Scientist: The target is a putative bacterial sensory transduction regulator from Actinomyces.

Target sequence: MAWWNEPAGDQTPQVTIDRVAAWFDDNGFTYTRKQDDSAIVAGFDEYSYVVAIVDENLLAIYARSWLNLPEDADVTVTLRDLLNTLNRSQAIPSLSSFVDDDGRQVAAEVAVSVAEGLNDAQLANILDTSLQVIIANFEELGEIVNRGQNIQGAGQ

Starting minibinder sequence: SEISEAANAFLQALNDSGGLEALLERGDDKFPSVDELLEIGREEFGFSDEVVDDLRKRYEDAVEKYPDDPVKIRRAKRFVRNVIEAAELFLN

In silico complex, binder last:
Amino acid sequence: MAWWNEPAGDQTPQVTIDRVAAWFDDNGFTYTRKQDDSAIVAGFDEYSYVVAIVDENLLAIYARSWLNLPEDADVTVTLRDLLNTLNRSQAIPSLSSFVDDDGRQVAAEVAVSVAEGLNDAQLANILDTSLQVIIANFEELGEIVNRGQNIQGAGQ
Amino acid sequence: SEISEAANAFLQALNDSGGLEALLERGDDKFPSVDELLEIGREEFGFSDEVVDDLRKRYEDAVEKYPDDPVKIRRAKRFVRNVIEAAELFLN
């Protein structure tokens, strides 16, 4: 008899790492939780992913690609220009570069305000859509690099 | 298009650098083995048995499917390394 105070489907509870982990579980993804429960690290589809919740207000999804590019200045500048051009052409993800022990890599980020919470369908859609667009961008960048490896057969 | 022009400039810089050839010449023996990487994940970053088994299986599947393709085998090892690196940067 509490129907008036329990609206189905309209509630948007707080987004927590527990709920993100449940989504990973439902999709069969393995992951590791940070000790303070502020983030999850996972690896699948050849990429690494971090999902973090910042100050209960921001759901951030970070991913890293394995391009292992040279650190030469010209490569750095032209990659940055390419990533900036891609960023201007799309709403998500945001693309950037960084350097690790293997060379220059590309990262992608999607950040979503969750201050008002999300229902389960909204959370699932955001996680799924974010991963799909991140993977698509990494695959496009990988194809550009593969063309460079096959210059005689791949064109410009 | 603006994207194609930026991509071509990037490709030209990659070719001029010679860096792709240098990265391809790096040997796997400069880096820890997959077993060593997974132990680091377990001991230093708290990877569960399930996570370790999943990453190991992905590497072993690549070795089984492509025994004569060292590039694909190296990519499978690099995938494990990149998950460990993400853990190092974000789980510490």

Colleague: All structures and outcomes here are computed predictions, not experimental measurements.

Scientist: The first mutant changes binder Leu24 to Phe in helix 2, where the leucine grazes target Gln149. Does that make the predicted association less stable?

Colleague: No, modelled stability is about the same, so the starting sequence remains the working design. Phenylalanine also just brushes Gln149, probably too lightly for its size to matter.

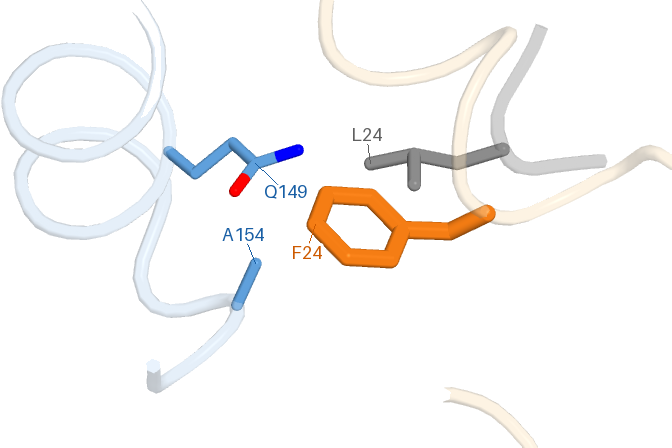
Binder Leu24 to Phe, with the old side chain in gray, the new one in orange, and target Gln149 and Ala154 in blue. Only one of the repeated predictions is pictured each time, with dashes for its possible hydrogen bonds; the description keeps to bonds found in a majority of the models.

Scientist: Binder Glu2, in helix 1, rests on target Thr85 and forms a salt bridge with Arg88, while binder Ala87, in helix 5, skims target Val41. Does Glu2 to His with Ala87 to Val reduce binding?

Colleague: Yes, predicted binding drops sharply, and the binder has no reliable placement. That leaves no new contacts to inspect, and either substitution could be responsible.

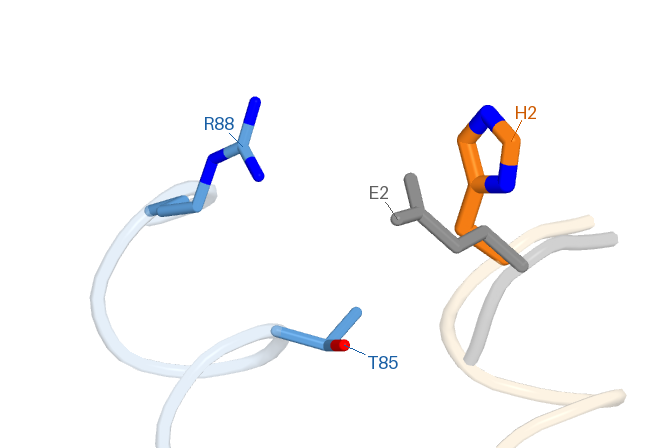
Binder Glu2 to His, with target Thr85 and Arg88.

Scientist: Take binder Leu20 to Met in helix 2 and Val51 to Asp in helix 4. The leucine touches target Gln149, and the valine target Thr30 and Tyr31. Does this mutant retain, exceed or fall short of the working design's binding?

Colleague: It falls far short in the prediction, with no dependable bound arrangement. Burying a charge where valine packed could be costly, but the methionine's effect cannot be separated out.

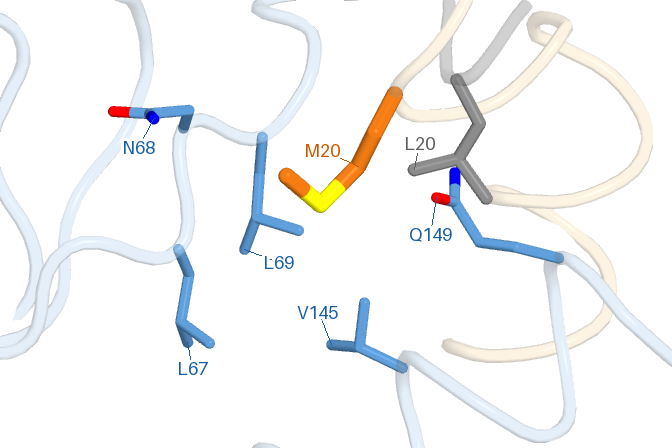
Binder Leu20 to Met, with target Leu69, Val145 and Gln149.

Scientist: Binder Phe10, in helix 1, nestles among target Leu69, Thr78, Leu79, Leu82, Ile144 and Val145. Does Phe10 to Met, with binder Glu2 to Ser beside target Thr85 and Arg88, destabilize the association?

Colleague: No, computed stability is similar, and neither is kept. Serine gives up the salt bridge and only grazes Thr85, while methionine still reaches target Thr78, Leu79, Leu82 and Ile144. The salt bridge appears dispensable.

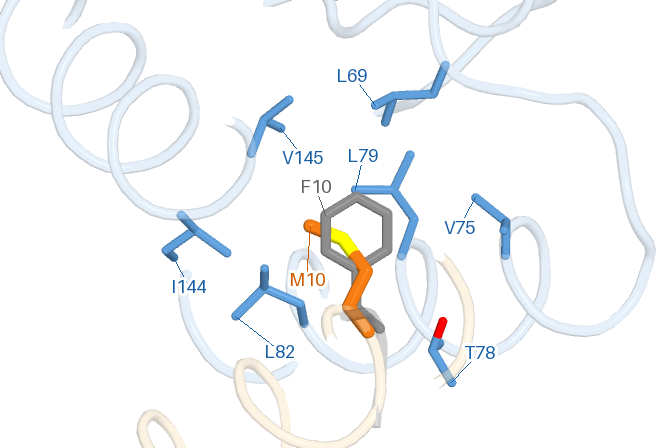
Binder Phe10 to Met, with target Leu69, Thr78, Leu79, Leu82, Ile144 and Val145.

Scientist: Does binder Phe10 to Met alone, in that same pocket, reduce binding?

Colleague: No, predicted binding holds, though the working design keeps phenylalanine. Methionine again loses target Leu69 and Val145, but its flexible, nonpolar chain probably fills enough of the pocket. Elsewhere, binder Arg78 gains a salt bridge to target Asp102.

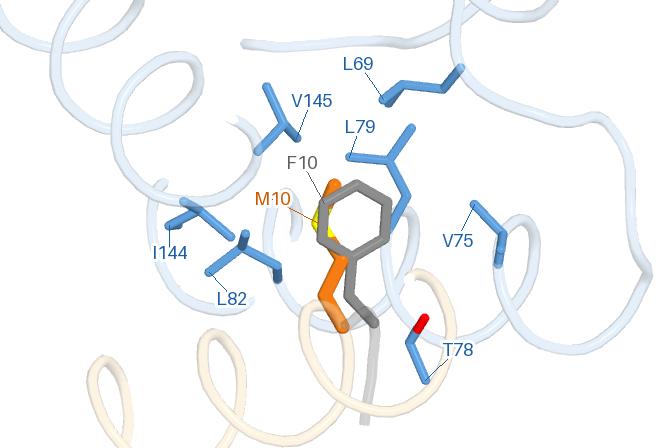
Binder Phe10 to Met, with target Thr78, Leu79, Leu82 and Ile144.

Scientist: Binder Arg58, in helix 4, leans on target Phe44. How does Arg58 to Lys compare with the working design?

Colleague: It exceeds it in predicted binding, and Lys58 joins the working design. Lysine makes only glancing contact with target Gly43, so the contacts do not explain the gain.

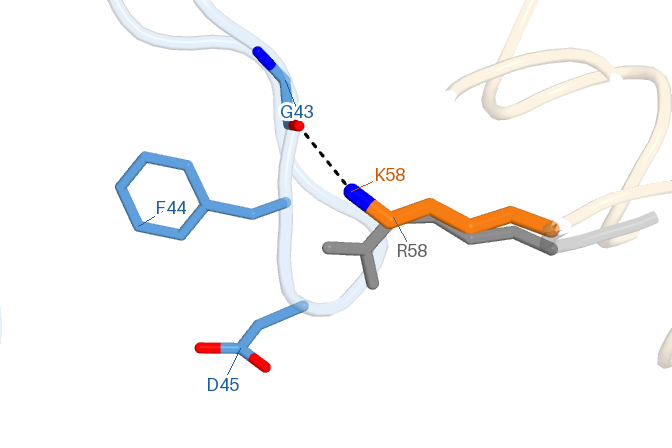
Binder Arg58 to Lys, with target Gly43, Phe44 and Asp45.

Scientist: Binder Phe31 lies in a loop against target Asp102. Does Phe31 to Met make the complex less stable?

Colleague: No, modelled stability hardly changes, and Phe31 stays. Methionine has no lasting contact with the target, suggesting that the ring adds little in this design.

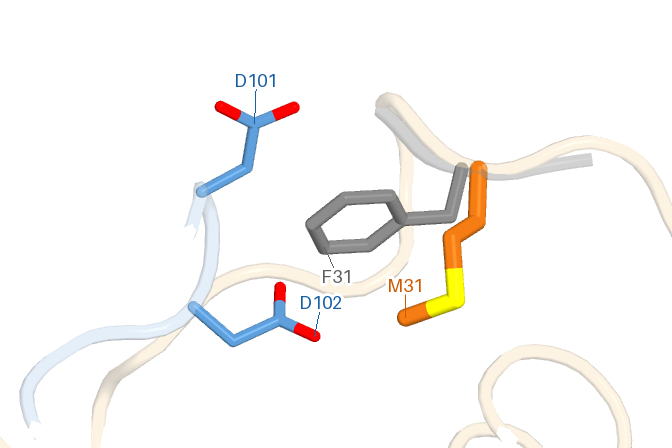
Binder Phe31 to Met, with target Asp101 and Asp102.

Scientist: In helix 5, binder Phe79 lies across target Gly43, Phe44, Glu46 and Tyr47. Does Phe79 to Glu reduce binding?

Colleague: Yes, the predicted loss is large, and the binder's position becomes uncertain. The likely reason is that glutamate removes a broad nonpolar surface and brings a negative charge near target Glu46.

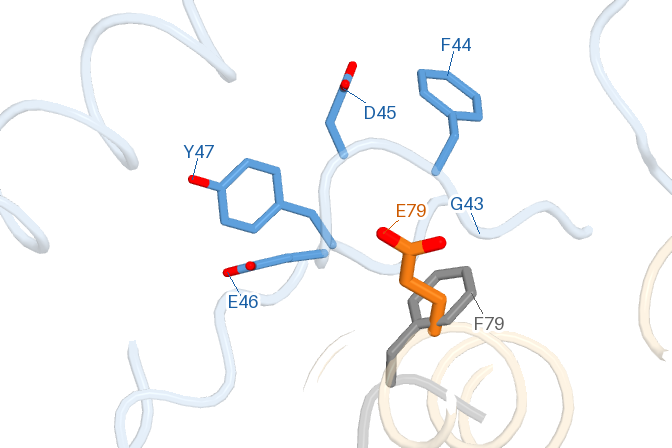
Binder Phe79 to Glu, with target Gly43, Phe44, Glu46 and Tyr47.

Scientist: Consider binder Phe10 to Asp, in the pocket around target Leu79 and Leu82, with binder Arg75 to Gly, at a helix 5 position lacking steady target contact. Is binding retained, exceeded or diminished?

Colleague: Greatly diminished, according to the prediction, and no trustworthy complex emerges. Aspartate suits a hydrophobic pocket much less than phenylalanine or methionine does, and glycine can loosen a helix, so both may contribute.

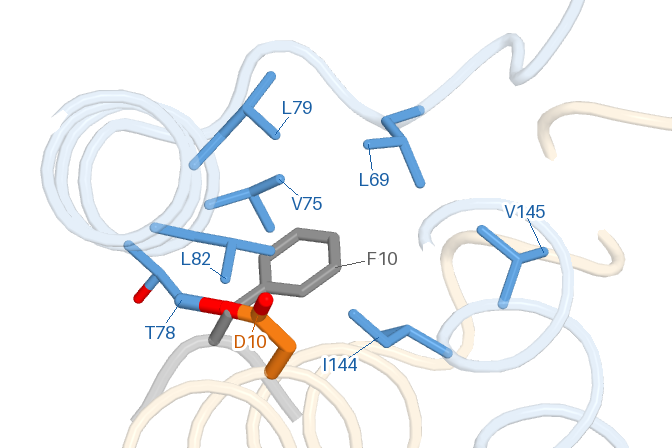
Binder Phe10 to Asp, with target Leu69, Leu79, Leu82 and Ile144.

Scientist: Binder Ser17, in helix 1, meets target Pro70 and Asp72. Does Ser17 to Asn make the association less stable?

Colleague: No, computed stability is about level, so Ser17 remains. Asparagine keeps those neighbours, reaches target Val75 and hydrogen bonds to target Asp74. Such a bond may do little more than replace one with water.

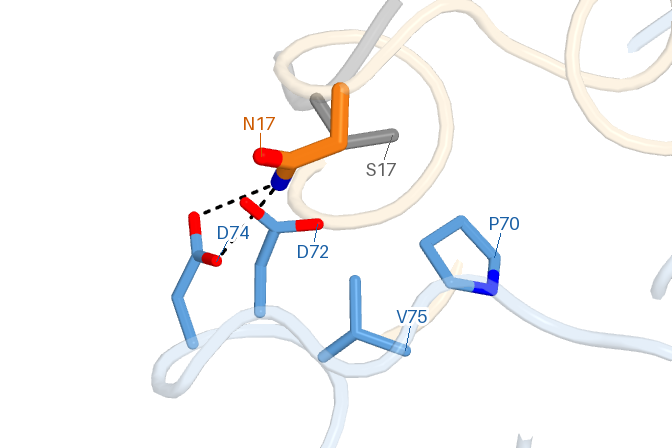
Binder Ser17 to Asn, with target Pro70, Asp72, Asp74 and Val75.

Scientist: Binder Glu2 now just rests on target Thr85, and binder Ala86, in helix 5, lightly touches target Val41, Ser48 and Val50. Does Glu2 to Leu with Ala86 to Asp reduce binding?

Colleague: No, it greatly increases predicted binding, and both enter the working design. Leucine hardly meets Thr85, whereas aspartate presses against target Val41 and Val50, hydrogen bonds to Ser48 and forms a salt bridge with Arg64. Those polar partners suggest that the aspartate matters more, though no mutant isolates it. Among other shifts, binder Arg26 pairs with target Glu71, and binder Asn82 leaves target Trp66.

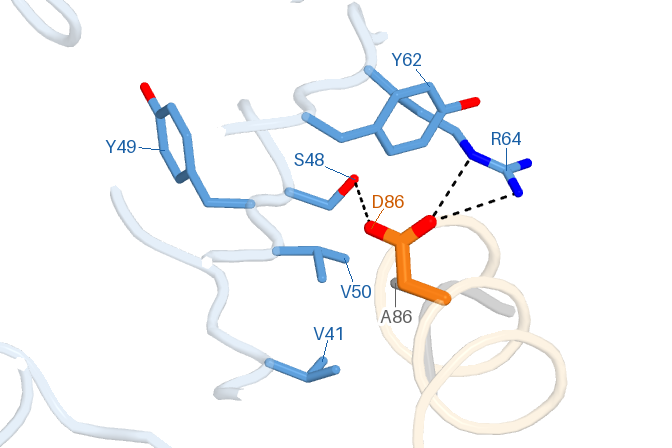
Binder Ala86 to Asp, with target Val41, Ser48, Val50 and Arg64.

Scientist: Binder Ala6, in helix 1, touches target Leu82, and binder Glu50, in helix 4, touches target Thr30. Does Ala6 to Ser with Glu50 to Pro match, exceed or fall short of the new working design?

Colleague: Its predicted binding falls far short. Serine keeps Leu82 and adds a hydrogen bond to target Thr85, but proline scarcely reaches Thr30. Binder Arg26, Arg74 and Arg78 lose polar links to target Glu71, Asp102 and Gln105, respectively. Proline may disturb its helix, although serine could share the blame.

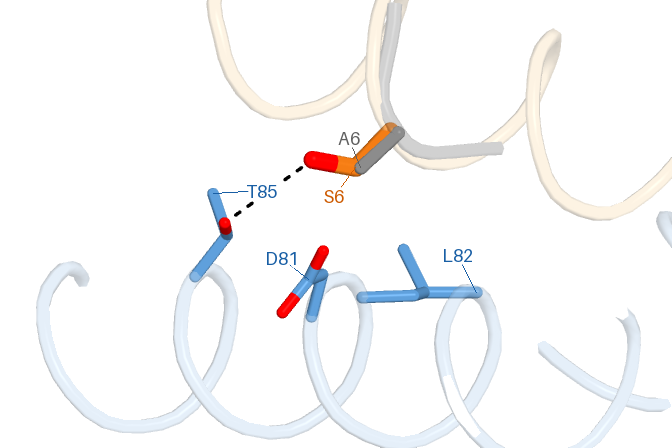
Binder Ala6 to Ser, with target Asp81, Leu82 and Thr85.

Scientist: Binder Leu11, in helix 1, lies against target Arg147, Gly148 and Ile151. Does Leu11 to Phe, with binder Phe79 to Met on the patch around target Phe44 and Tyr47, destabilize the complex?

Colleague: Yes, it is predicted to be much less stable. Both new side chains keep the old neighbours, so local contacts do not explain it. Binder Val51 loses target Thr30, and the Arg74 and Arg78 links go again, perhaps because either substitution shifts the overall fit.

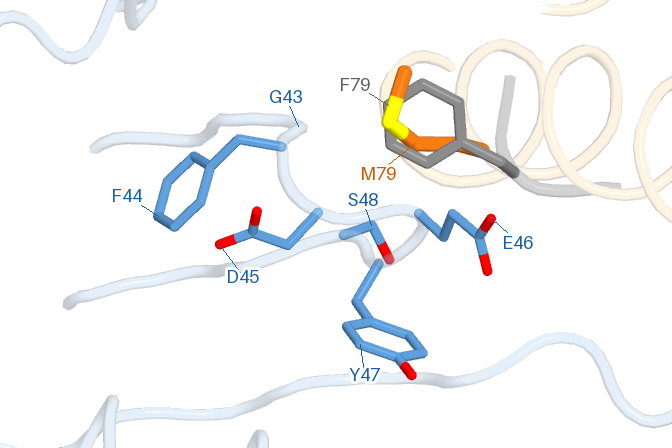
Binder Phe79 to Met, with target Gly43, Phe44, Glu46 and Tyr47.

Scientist: Does binder Ala6 to Val, where alanine meets target Leu82, reduce binding?

Colleague: No, modelled binding holds, and Ala6 stays. Valine touches target Thr85 as well as Leu82, but binder Ile3 loses target Thr85 and Leu86, and binder Ala9 loses target Thr78. The added bulk seems to trade some contacts for others.

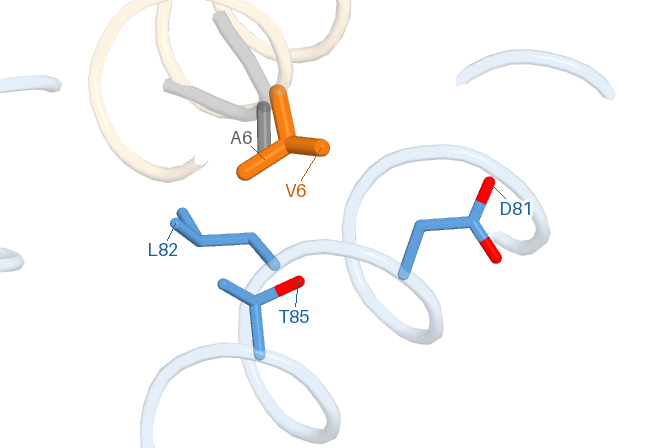
Binder Ala6 to Val, with target Asp81, Leu82 and Thr85.

Scientist: Binder Phe31 now touches target Asp101 and Asp102, while binder Phe79 still covers target Gly43, Phe44, Glu46 and Tyr47. Where does Phe31 to Tyr with Phe79 to Trp stand against the working design?

Colleague: Far below it in predicted binding. Tyrosine hydrogen bonds to target Asp102, and tryptophan keeps its patch while bonding to the backbone of target Tyr47. Yet binder Arg74 loses its salt bridge and Arg78 its hydrogen bond to target Gln105. Either larger ring might displace more useful interactions than it adds.

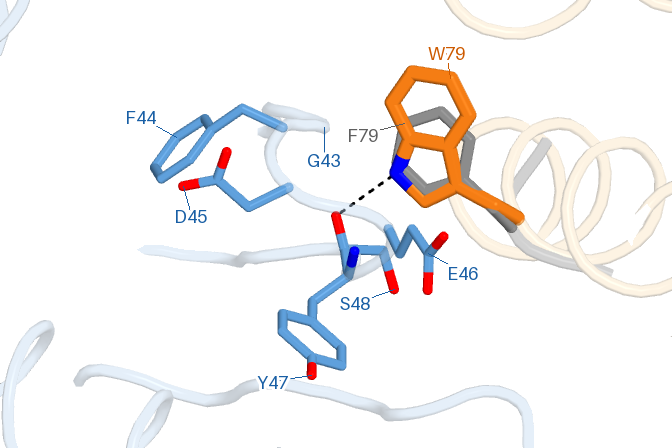
Binder Phe79 to Trp, with target Gly43, Phe44, Glu46 and Tyr47.

Scientist: Binder Ala13, in helix 1, sits against target Asp74, Val75 and Thr78, and binder Asp86 engages target Val41, Ser48, Val50 and Arg64. Does Ala13 to Ser with Asp86 to Asn make the association less stable?

Colleague: Yes, far less stable in the prediction, with no convincing bound position. Neutral asparagine cannot form the salt bridge to Arg64, which may explain the loss, but serine could also be unwelcome in alanine's packed site.

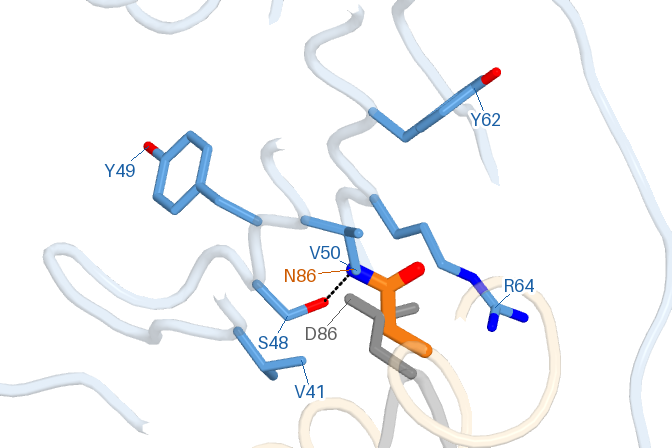
Binder Asp86 to Asn, with target Val41, Ser48, Val50 and Arg64.

Scientist: Binder Phe47, in a loop, rests on target Thr32. Binder Arg75 now forms a salt bridge with target Glu46 and lies against target Trp66. Does Phe47 to His with Arg75 to Trp reduce binding?

Colleague: Yes, computed binding falls steeply, and the binder cannot be placed reliably. Tryptophan removes a complementary charge and histidine makes a packing residue more polar, so either is a plausible cause.

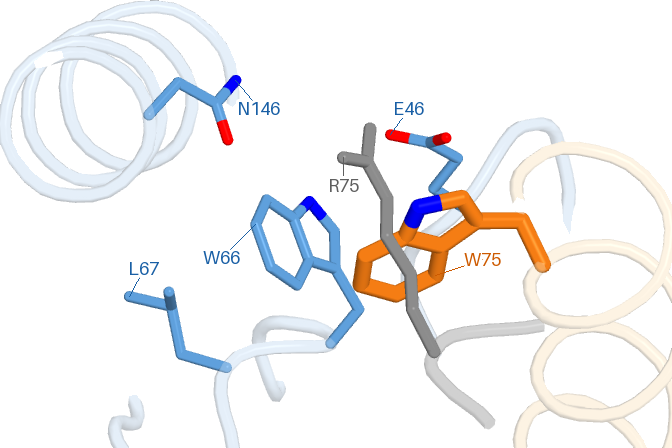
Binder Arg75 to Trp, overlaid on the working design's pose, with target Glu46 and Trp66.

Scientist: Binder Leu23, in helix 2, tucks against target Asn68, Leu69 and Pro70. Does Leu23 to Gln retain, exceed or fall short of the working design's binding?

Colleague: It is predicted to fall short. Glutamine keeps those neighbours and hydrogen bonds to the backbone of Leu69, but binder Phe31 loses target Asp102, and binder Arg78 loses target Gln105. The new bond probably does not repay the cost of a polar group in this packed spot.

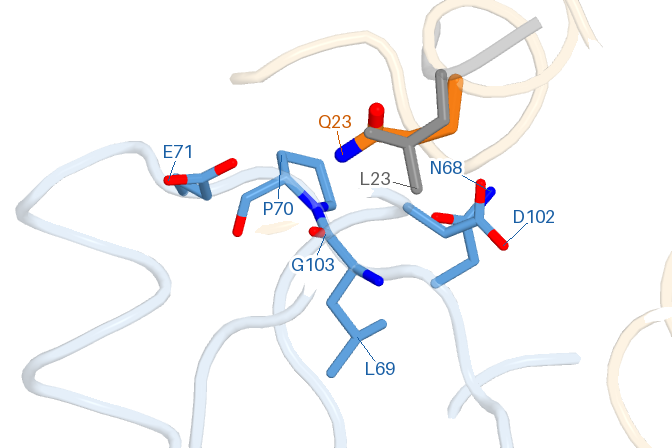
Binder Leu23 to Gln, with target Asn68, Leu69 and Pro70.

Scientist: Which design comes out best overall?

Colleague: The one carrying binder Glu2 to Leu, Arg58 to Lys and Ala86 to Asp. Its predicted binding is far better than the start's, and its interface is modelled with confidence.

Final sequence: SLISEAANAFLQALNDSGGLEALLERGDDKFPSVDELLEIGREEFGFSDEVVDDLRKKYEDAVEKYPDDPVKIRRAKRFVRNVIEDAELFLN

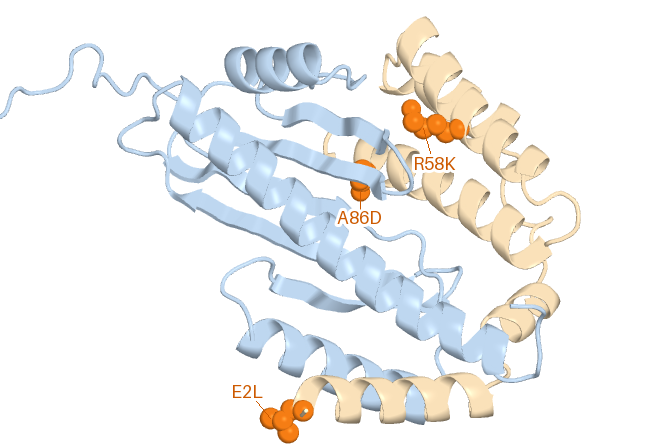
The whole final complex, with the target in pale blue, the binder in pale orange, and side chains that differ from the start as orange spheres.

Scientist: What does this target want from a binder?

Colleague: Along helices 1 and 2, the predictions favor nonpolar packing. Binder position 10 suits a large hydrophobic residue, Phe or Met, in the pocket around target Leu79, Leu82 and Ile144. Binder position 6 accepts Ala or Val, and position 23 prefers Leu to Gln. In helix 4, Lys is favored over Arg at 58, for no evident reason.

On helix 5, they favor Phe79 against target Phe44 and Tyr47, and apparently a negative charge at binder position 86, facing target Ser48 and Arg64. The best design also sets binder Arg74, Arg78 and Arg81 against the target's acidic stretch from Asp100 to Asp102, and binder Arg75 against target Glu46.

They argue against an acidic residue at binder position 79. Less certainly, because the substitutions come in pairs, they disfavor Asp at 10 or 51, Pro at 50, Met or Trp at 79, and removing the charge at 75 or 86. An added hydrogen bond alone is no assurance of stronger predicted binding, so the favored approach is to preserve the hydrophobic contacts and place charges where the target offers a partner.